# A nanobody against the strand face of a Mop domain

An isoleucine on a β-strand marked this site on a Mop domain-containing protein from ecological metagenomes. Nearby leucines and a valine extended it into a hydrophobic patch, bordered by arginines and glycine-containing loops.

Target sequence: MAETTDTDGAALSARNRFIGLVTRVIRDGVMAQVELQAGPHRVVSLISAEAVDDLGLEPGVLAVAAIKATNVVIERPR

Starting nanobody: QVQLVESGGGLVQAGGSLRLSCAASGFTFSIYLMRWYRQAPGKEREWVAAIEIKDGSAYYADSVKGRFTISRDNAKNTVYLQMNSLKPEDTAVYYCNVVILLSGTTYDEYWGQGTQVTVSA

The predicted pose of the binder on its target:
Amino acid sequence: MAETTDTDGAALSARNRFIGLVTRVIRDGVMAQVELQAGPHRVVSLISAEAVDDLGLEPGVLAVAAIKATNVVIERPR
Amino acid sequence: QVQLVESGGGLVQAGGSLRLSCAASGFTFSIYLMRWYRQAPGKEREWVAAIEIKDGSAYYADSVKGRFTISRDNAKNTVYLQMNSLKPEDTAVYYCNVVILLSGTTYDEYWGQGTQVTVSA
């Protein structure tokens, strides 16, 4: 799979995609926190309230968490 | 072909209980989620509860937490919605919904025809 770059020659793709159930949406002014249950993993995203409206996000709908590879941190378990 | 048959609706007094059932049949893929929605006259359809079929993890809308319980019987391909402490505002047509994963993040969903729940004061 080919990766693409978007700055300084780095290749970035949103190849990390996890479908899940939106369980909670918390709005605070122009921002919103969206909580997604993707299998055993609770995923949290902070996006604009406009994006929540545009995507129709509310508890009970399906959504996909998409994460660029460069934004994934790997650490050993404790 | 997938068929969804809801049952268990009816008329009940406030404070009472009902158990809804949704029997799913005719599908060739494993079911990912089964969900309950409801729609009262003049209102938008709203999510009530969901259950992951693989492990039984259950999720609820805030308005029903503590009163409703979703459960599954995988041997019968059936999910249940136990509705306790019913209130007049729970009056609605309740719809069963099934989600099947096709590949990656692509999915299909199927809807039942609905079952009426009426809660009298």

Both chains are numbered sequentially, without an antibody numbering scheme. All structures and outcomes came from computation, and none was measured experimentally.

At the start, the binder's CDR3 residues Val99, Leu101, Thr105 and Tyr107 together covered target Arg17, Ile19, Leu62 and Val64. Binder Tyr59 lay across target Leu21, Thr23 and Gln37, while Trp47 rested against target Pro59 and Gly60. Binder Arg35 and Tyr37 hydrogen-bonded to the Gly60 backbone. Each round mutated the parent, meaning the best design up to that point.

## The binder loops around target Ile19 and Gly39

In round 1, D55G+G104R underperformed badly in silico. Neither Asp55 in CDR2 nor Gly104 in CDR3 had held a steady target contact, and the variant could not be placed with confidence. Exchanging glycines can alter loop shape, but the contacts offered no explanation.

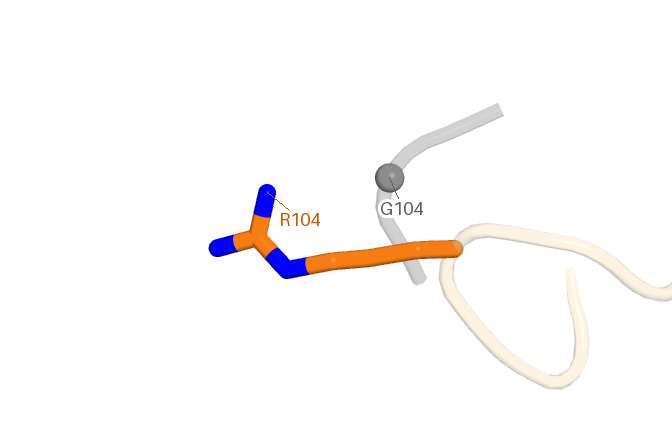
G104R laid onto the parent's pose, with no target residue near enough to draw; close-ups show old side chains gray, new ones orange and target residues blue. Only one of the repeated predictions is pictured each time, with dashes for its possible hydrogen bonds; the text goes by what most predictions agree on, which may be fewer bonds.

Y32W+G104R, in round 2, left the modelled interaction about level. In CDR1, Tyr32 had only grazed the target, whereas the larger tryptophan settled against Ile19, Gly20 and Leu62. Binder Arg104 just reached Ile19 and Thr105 lost its contact there, so gains and losses may have cancelled.

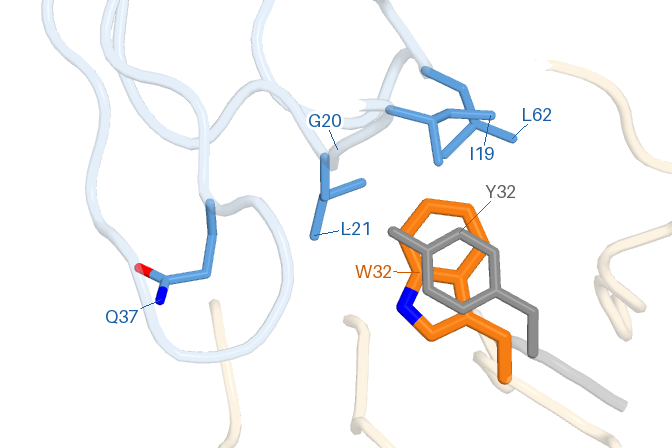
Y32W beside target Ile19, Gly20, Leu21, Gln37 and Leu62.

With F29L+E52F in round 3, the modelled interaction got stronger, and this became the parent. Binder position 29 made no steady contact either way. In CDR2, Glu52 had skimmed target Gln37 and Gly39, but phenylalanine lay against both and Leu21. Binder Tyr32 also moved against Gly39 and gained hydrogen bonds to the Ile19 and Gly39 backbones. A flat, uncharged ring plausibly suited the surface that glycine leaves open, though neither mutation was tested alone.

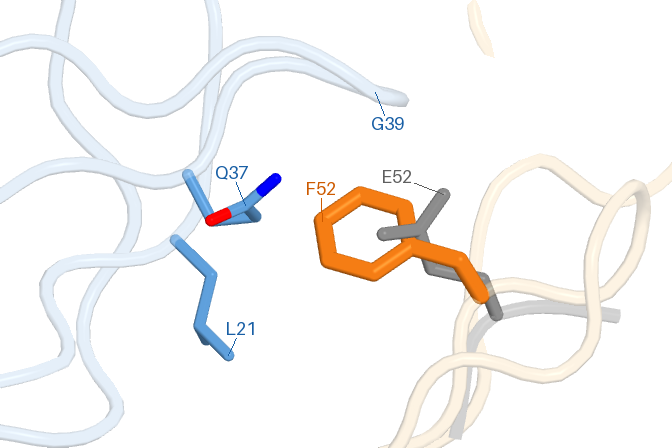
E52F with target Leu21, Gln37 and Gly39.

Round 4 introduced F52I+Y107H, which underperformed in silico. Ile52 kept none of the ring's steady contacts, and binder Tyr32 lost its new hydrogen bonds. In CDR3, His107 retained target Leu62 but let go of Ile19. Binder Leu33 gained contact with target Leu21, evidently too little to compensate.

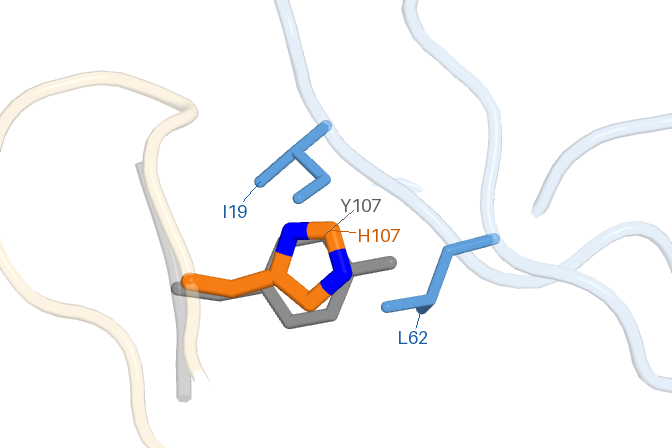
Y107H with target Ile19 and Leu62.

Y32Q+R35Y+Y59H+Y107F made the modelled interaction much weaker in round 5, leaving no reliable pose. The mutations replaced the binder's hydrogen-bonding partners for target Ile19, Gly39, Gly60 and Gln37, and took the hydroxyl from the ring over Ile19 and Leu62. Their individual effects could not be separated.

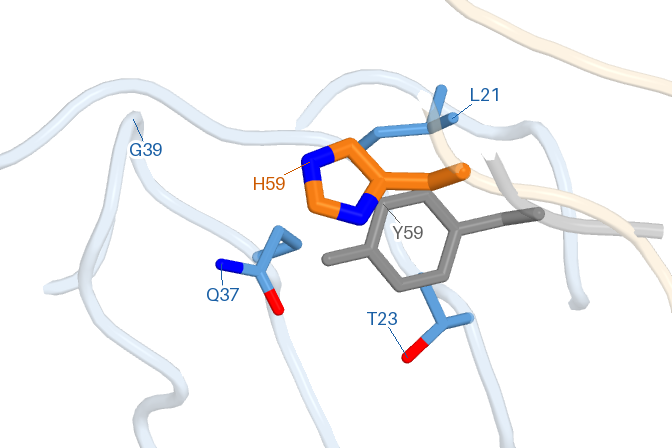
Y59H with target Leu21, Thr23, Gln37 and Gly39.

In round 6, F52N+I53L fell far below the parent in silico. The small, polar Asn52 only brushed target Gly39, and position 53 had no steady contact before or after. Binder Tyr32 again lost its backbone hydrogen bonds, suggesting that Phe52 helped seat CDR1 as well as covering the target itself.

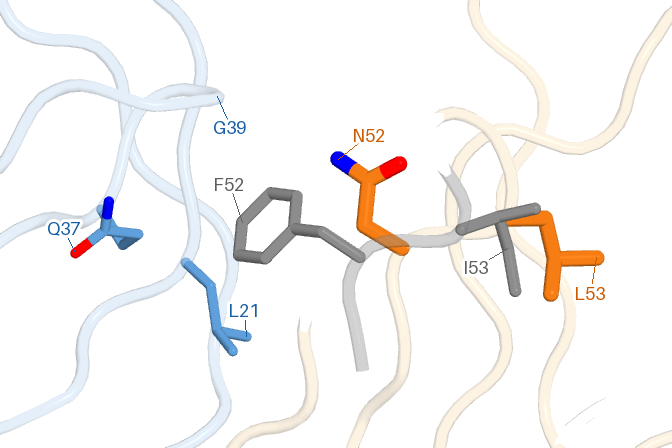
F52N and I53L near target Leu21, Gln37 and Gly39.

Y32Q+Y59I+V99H+L101S followed in round 7 and underperformed heavily in silico, with no dependable binding geometry. Both tyrosines lost their rings, while polar side chains replaced Val99 over target Leu62 and Leu101 over Ile19. Burying polar groups against aliphatic carbon is costly and may have contributed.

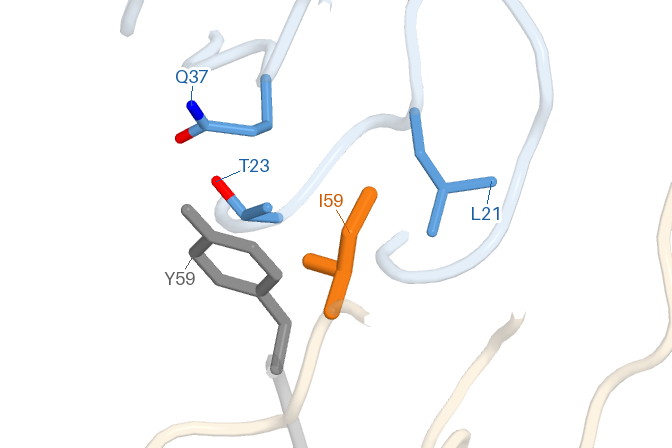
Y59I with target Leu21, Thr23 and Gln37.

For F52L+Y107S in round 8, the modelled interaction was much weaker. Leu52 made only glancing contact with target Gln37 and Gly39, and the short Ser107 scarcely reached Ile19 and Leu62. Binder Tyr32 kept its hydrogen bonds but no longer lay against Gly39. Hydrophobicity alone seemed insufficient to replace the ring at 52.

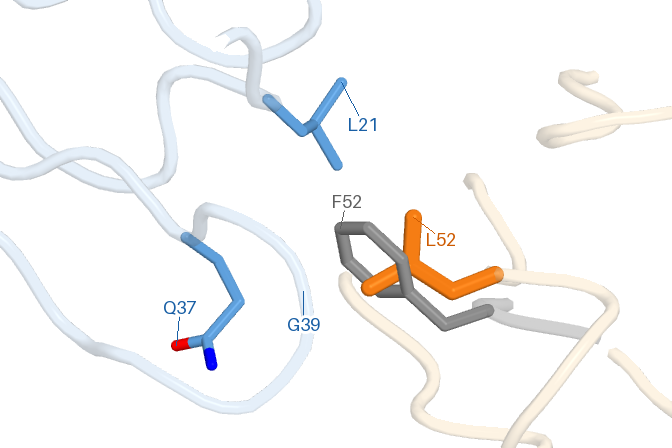
F52L with target Leu21, Gln37 and Gly39.

## CDR3 and the target's Arg15–Arg17 edge

Round 9's V99I+G104R outperformed the parent in silico and replaced it. Ile99 kept valine's contact with target Leu62. Arg104 now hydrogen-bonded to the target Arg15 backbone and lay along Arg17; arginines can stack despite their like charge. Binder Leu33 gained target Leu21, while Thr105 left Ile19 and Val64, and Tyr107 left Ile19. G104R had brought no gain in the combinations of rounds 1 and 2, so any benefit apparently depended on its surroundings.

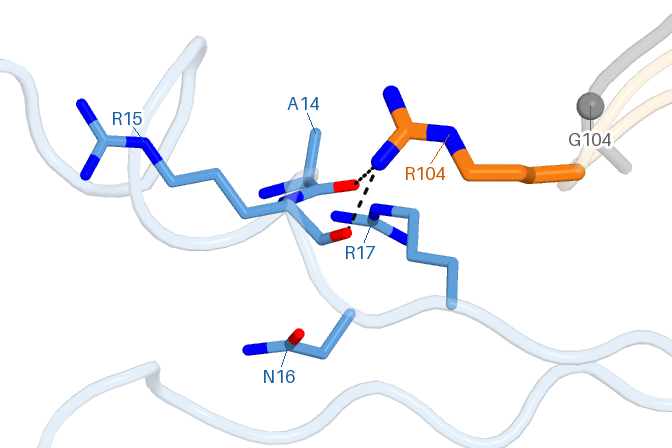
G104R with target Ala14, Arg15, Asn16 and Arg17.

In round 10, Y59L+I99K+T105I+Y107D greatly weakened the modelled interaction and gave no trustworthy pose. Charges replaced Ile99 and Tyr107, both of which had covered target Leu62, a likely mismatch with that nonpolar side chain. The tyrosine bonded to target Gln37 and the threonine beside Arg17 were replaced too.

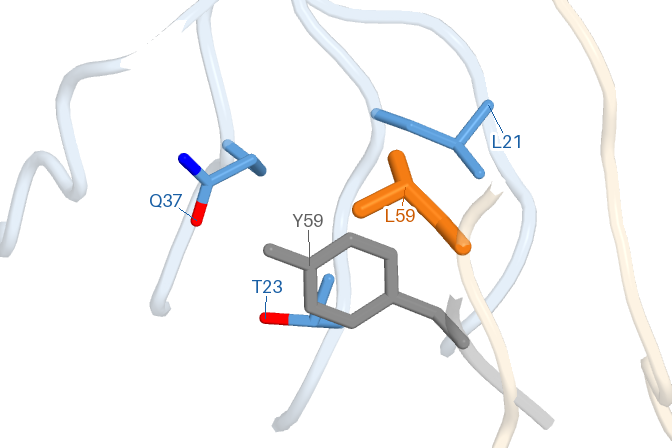
Y59L with target Leu21, Thr23 and Gln37.

R35V+F52V+L101V+R104I underperformed severely in silico in round 11, and its placement was uncertain. Branched aliphatic side chains replaced the arginines bonded to the target Gly60 and Arg15 backbones, the ring over Gln37 and Gly39, and the leucine over Ile19. All were shorter, so lost reach was a plausible cause.

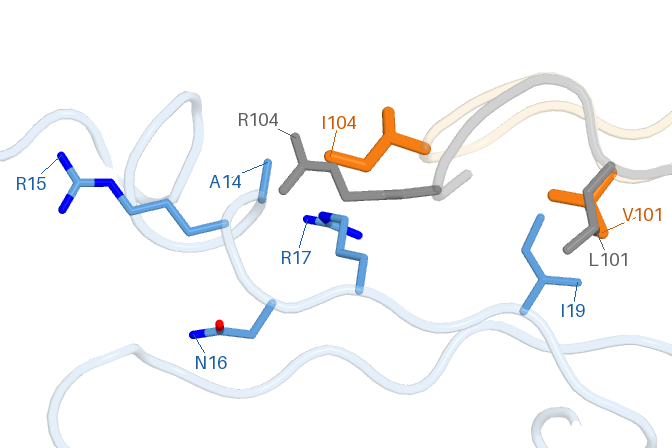
R104I and L101V laid onto the parent's pose, near target Ala14, Arg15, Asn16, Arg17 and Ile19.

Round 12 brought S103Y+R104L and a weaker modelled interaction. Leu104 gave up the hydrogen bond to target Arg15 and the contact with Arg17, lying instead against acidic Asp8. Position 103 traded a slight touch on Ile19 for one on Asp8. Binder Thr105 and Tyr107 recovered their earlier contacts, but these apparently did not offset the lost polar link.

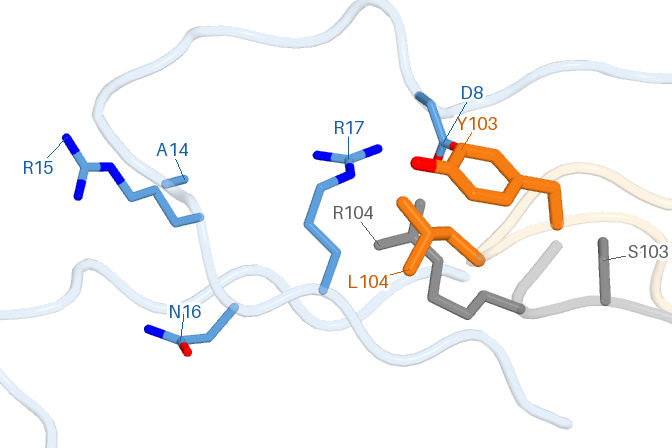
R104L and S103Y with target Asp8 and Ala14 through Arg17.

## Across the face, from target Leu62 to Gln37

With R35Q+Y59V+I99D+T105V, round 13 underperformed by a wide margin in silico and produced no credible pose. Aspartate replaced the isoleucine over target Leu62, and valine replaced the tyrosine spanning Leu21, Thr23 and Gln37. Either was a plausible liability, though the binder residues facing Gly60 and Arg17 also changed.

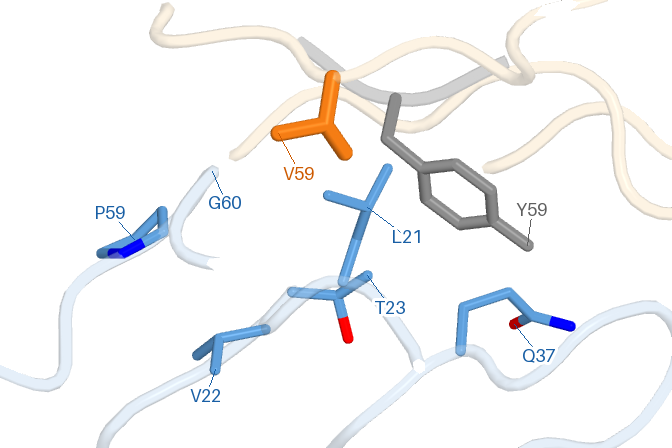
Y59V with target Leu21, Thr23, Gln37, Pro59 and Gly60.

In round 14, F52W+D55S+L101V+T105F made the modelled interaction far weaker, and the pose was unresolved. Bulkier residues replaced Phe52 and Thr105, which had faced target Gly39 and Arg17. Smaller ones replaced Leu101 over Ile19 and Asp55, which had grazed Pro40. Crowding was possible, but tryptophan itself could not be blamed.

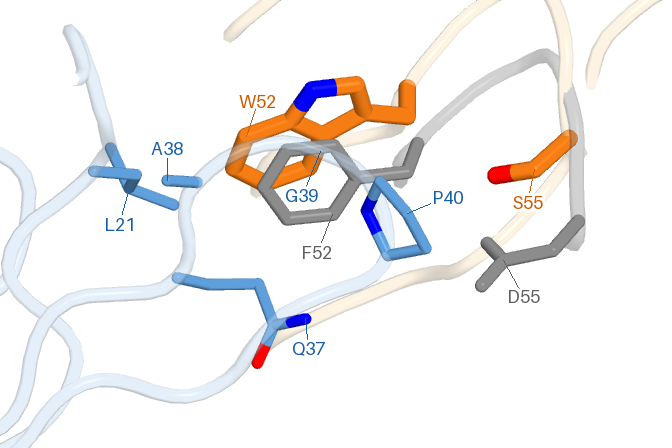
F52W and D55S with target Leu21, Gln37, Ala38, Gly39 and Pro40.

Y59L+L101A+T105R+Y107I underperformed in silico in round 15. Leu59 preserved the contacts with target Leu21, Thr23 and Gln37, but not the hydrogen bond to Gln37. Ala101 hardly reached Ile19, and Ile107 shifted from Leu62 to Ile19. Arg105 gained Val64 but brought its charge close to target Arg17, possibly causing repulsion. Binder Tyr32 also lost its bond to Gly39, and scattered new nonpolar contacts did not make up the difference.

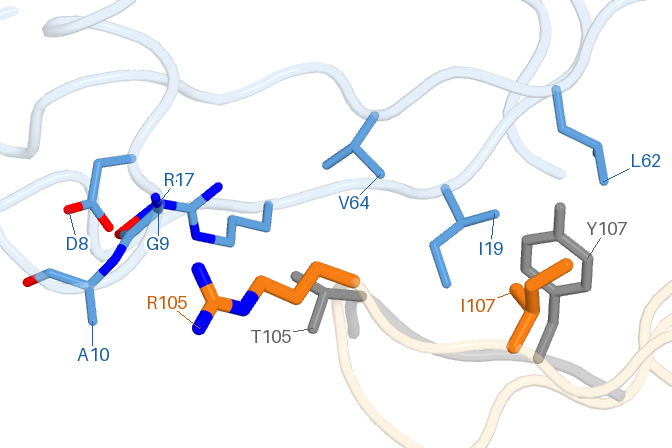
T105R and Y107I with target Arg17, Ile19, Leu62 and Val64.

R104K+T105I, in round 16, left the modelled interaction essentially unchanged, and the parent stayed. Lys104 kept the hydrogen bond to the target Arg15 backbone but lost contact with Arg17, which Ile105 touched as threonine had. Alongside round 12, this suggested that a long hydrogen-bond donor mattered more at 104 than arginine specifically.

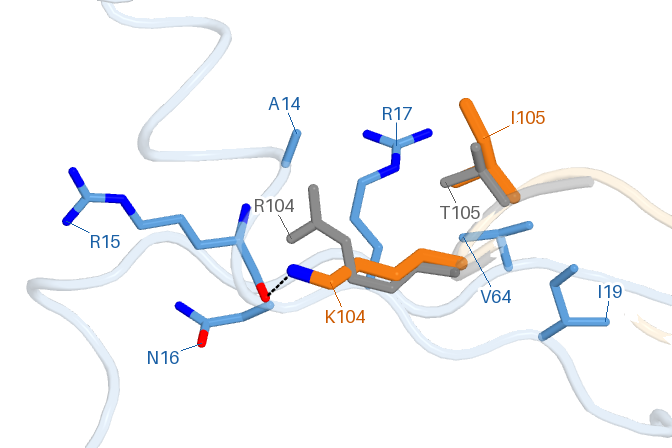
R104K and T105I with target Arg15, Arg17, Ile19 and Val64.

In round 17, R35P+S57G+T106S+Y110F strengthened the modelled interaction and was carried forward. Pro35 gave up arginine's hydrogen bond to target Gly60. Positions 57 and 110 made no steady contact, and 106 still only skimmed Ile19. Elsewhere, binder Trp47 gained target Leu21 and Thr23, and Asp55 settled against Pro40, while Ala50 and Phe52 left Leu21 and Tyr32 eased away from Gly39. Removing the long arginine may have let the framework reseat, but no mutation could be credited alone.

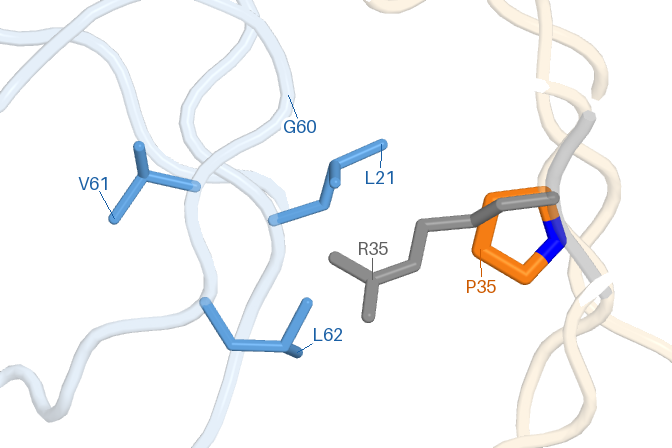
R35P near target Leu21, Gly60, Val61 and Leu62.

F52S+S106G underperformed sharply in silico in round 18. Ser52 lost the ring's contacts with target Gln37 and Gly39, while position 106 remained marginal. Binder Asp55 left Pro40 and Tyr59 lost its hydrogen bond to Gln37, although Thr105 regained Val64. Phe52 again appeared to support its neighbours.

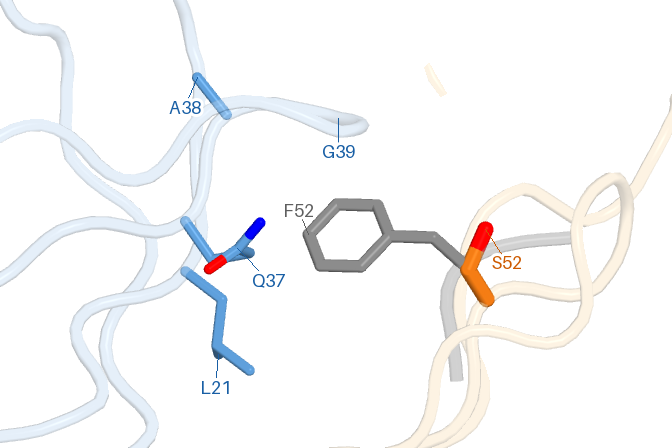
F52S with target Leu21, Gln37, Ala38 and Gly39.

## What the predictions favored

The best design came from round 17 and carried F29L+R35P+E52F+S57G+V99I+G104R+T106S+Y110F. It far outperformed the start in silico, with a confidently predicted interface.

Its sequence: QVQLVESGGGLVQAGGSLRLSCAASGFTLSIYLMPWYRQAPGKEREWVAAIFIKDGGAYYADSVKGRFTISRDNAKNTVYLQMNSLKPEDTAVYYCNVIILLSRTSYDEFWGQGTQVTVSA

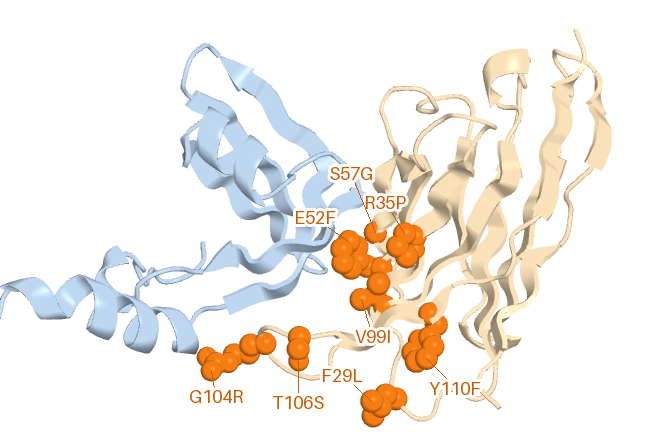
The final complex, with the target pale blue, the binder pale orange and side chains differing from the start as orange spheres.

The predictions favored phenylalanine at binder position 52, over target Gln37 and Gly39. Every variant replacing it underperformed, although each carried other mutations. Around it, Tyr32 bonded to the target Ile19 and Gly39 backbones, and Tyr59 to Gln37. Binder Trp47 and Leu33 covered target Leu21, while Tyr37 held the Gly60 backbone, where Arg35 was dispensable in the final combination.

Over target Ile19 and Leu62, the models preferred nonpolar bulk, supplied by binder Ile99, Leu101 and Tyr107. At 104 they favored a long donor, arginine or lysine, able to reach the target backbone around Arg15. Threonine or isoleucine was accepted at 105, beside target Arg17.

The predictions argued against small or aliphatic replacements at 52, charged or small polar residues over Ile19 and Leu62, and more tentatively an arginine at 105 crowding target Arg17.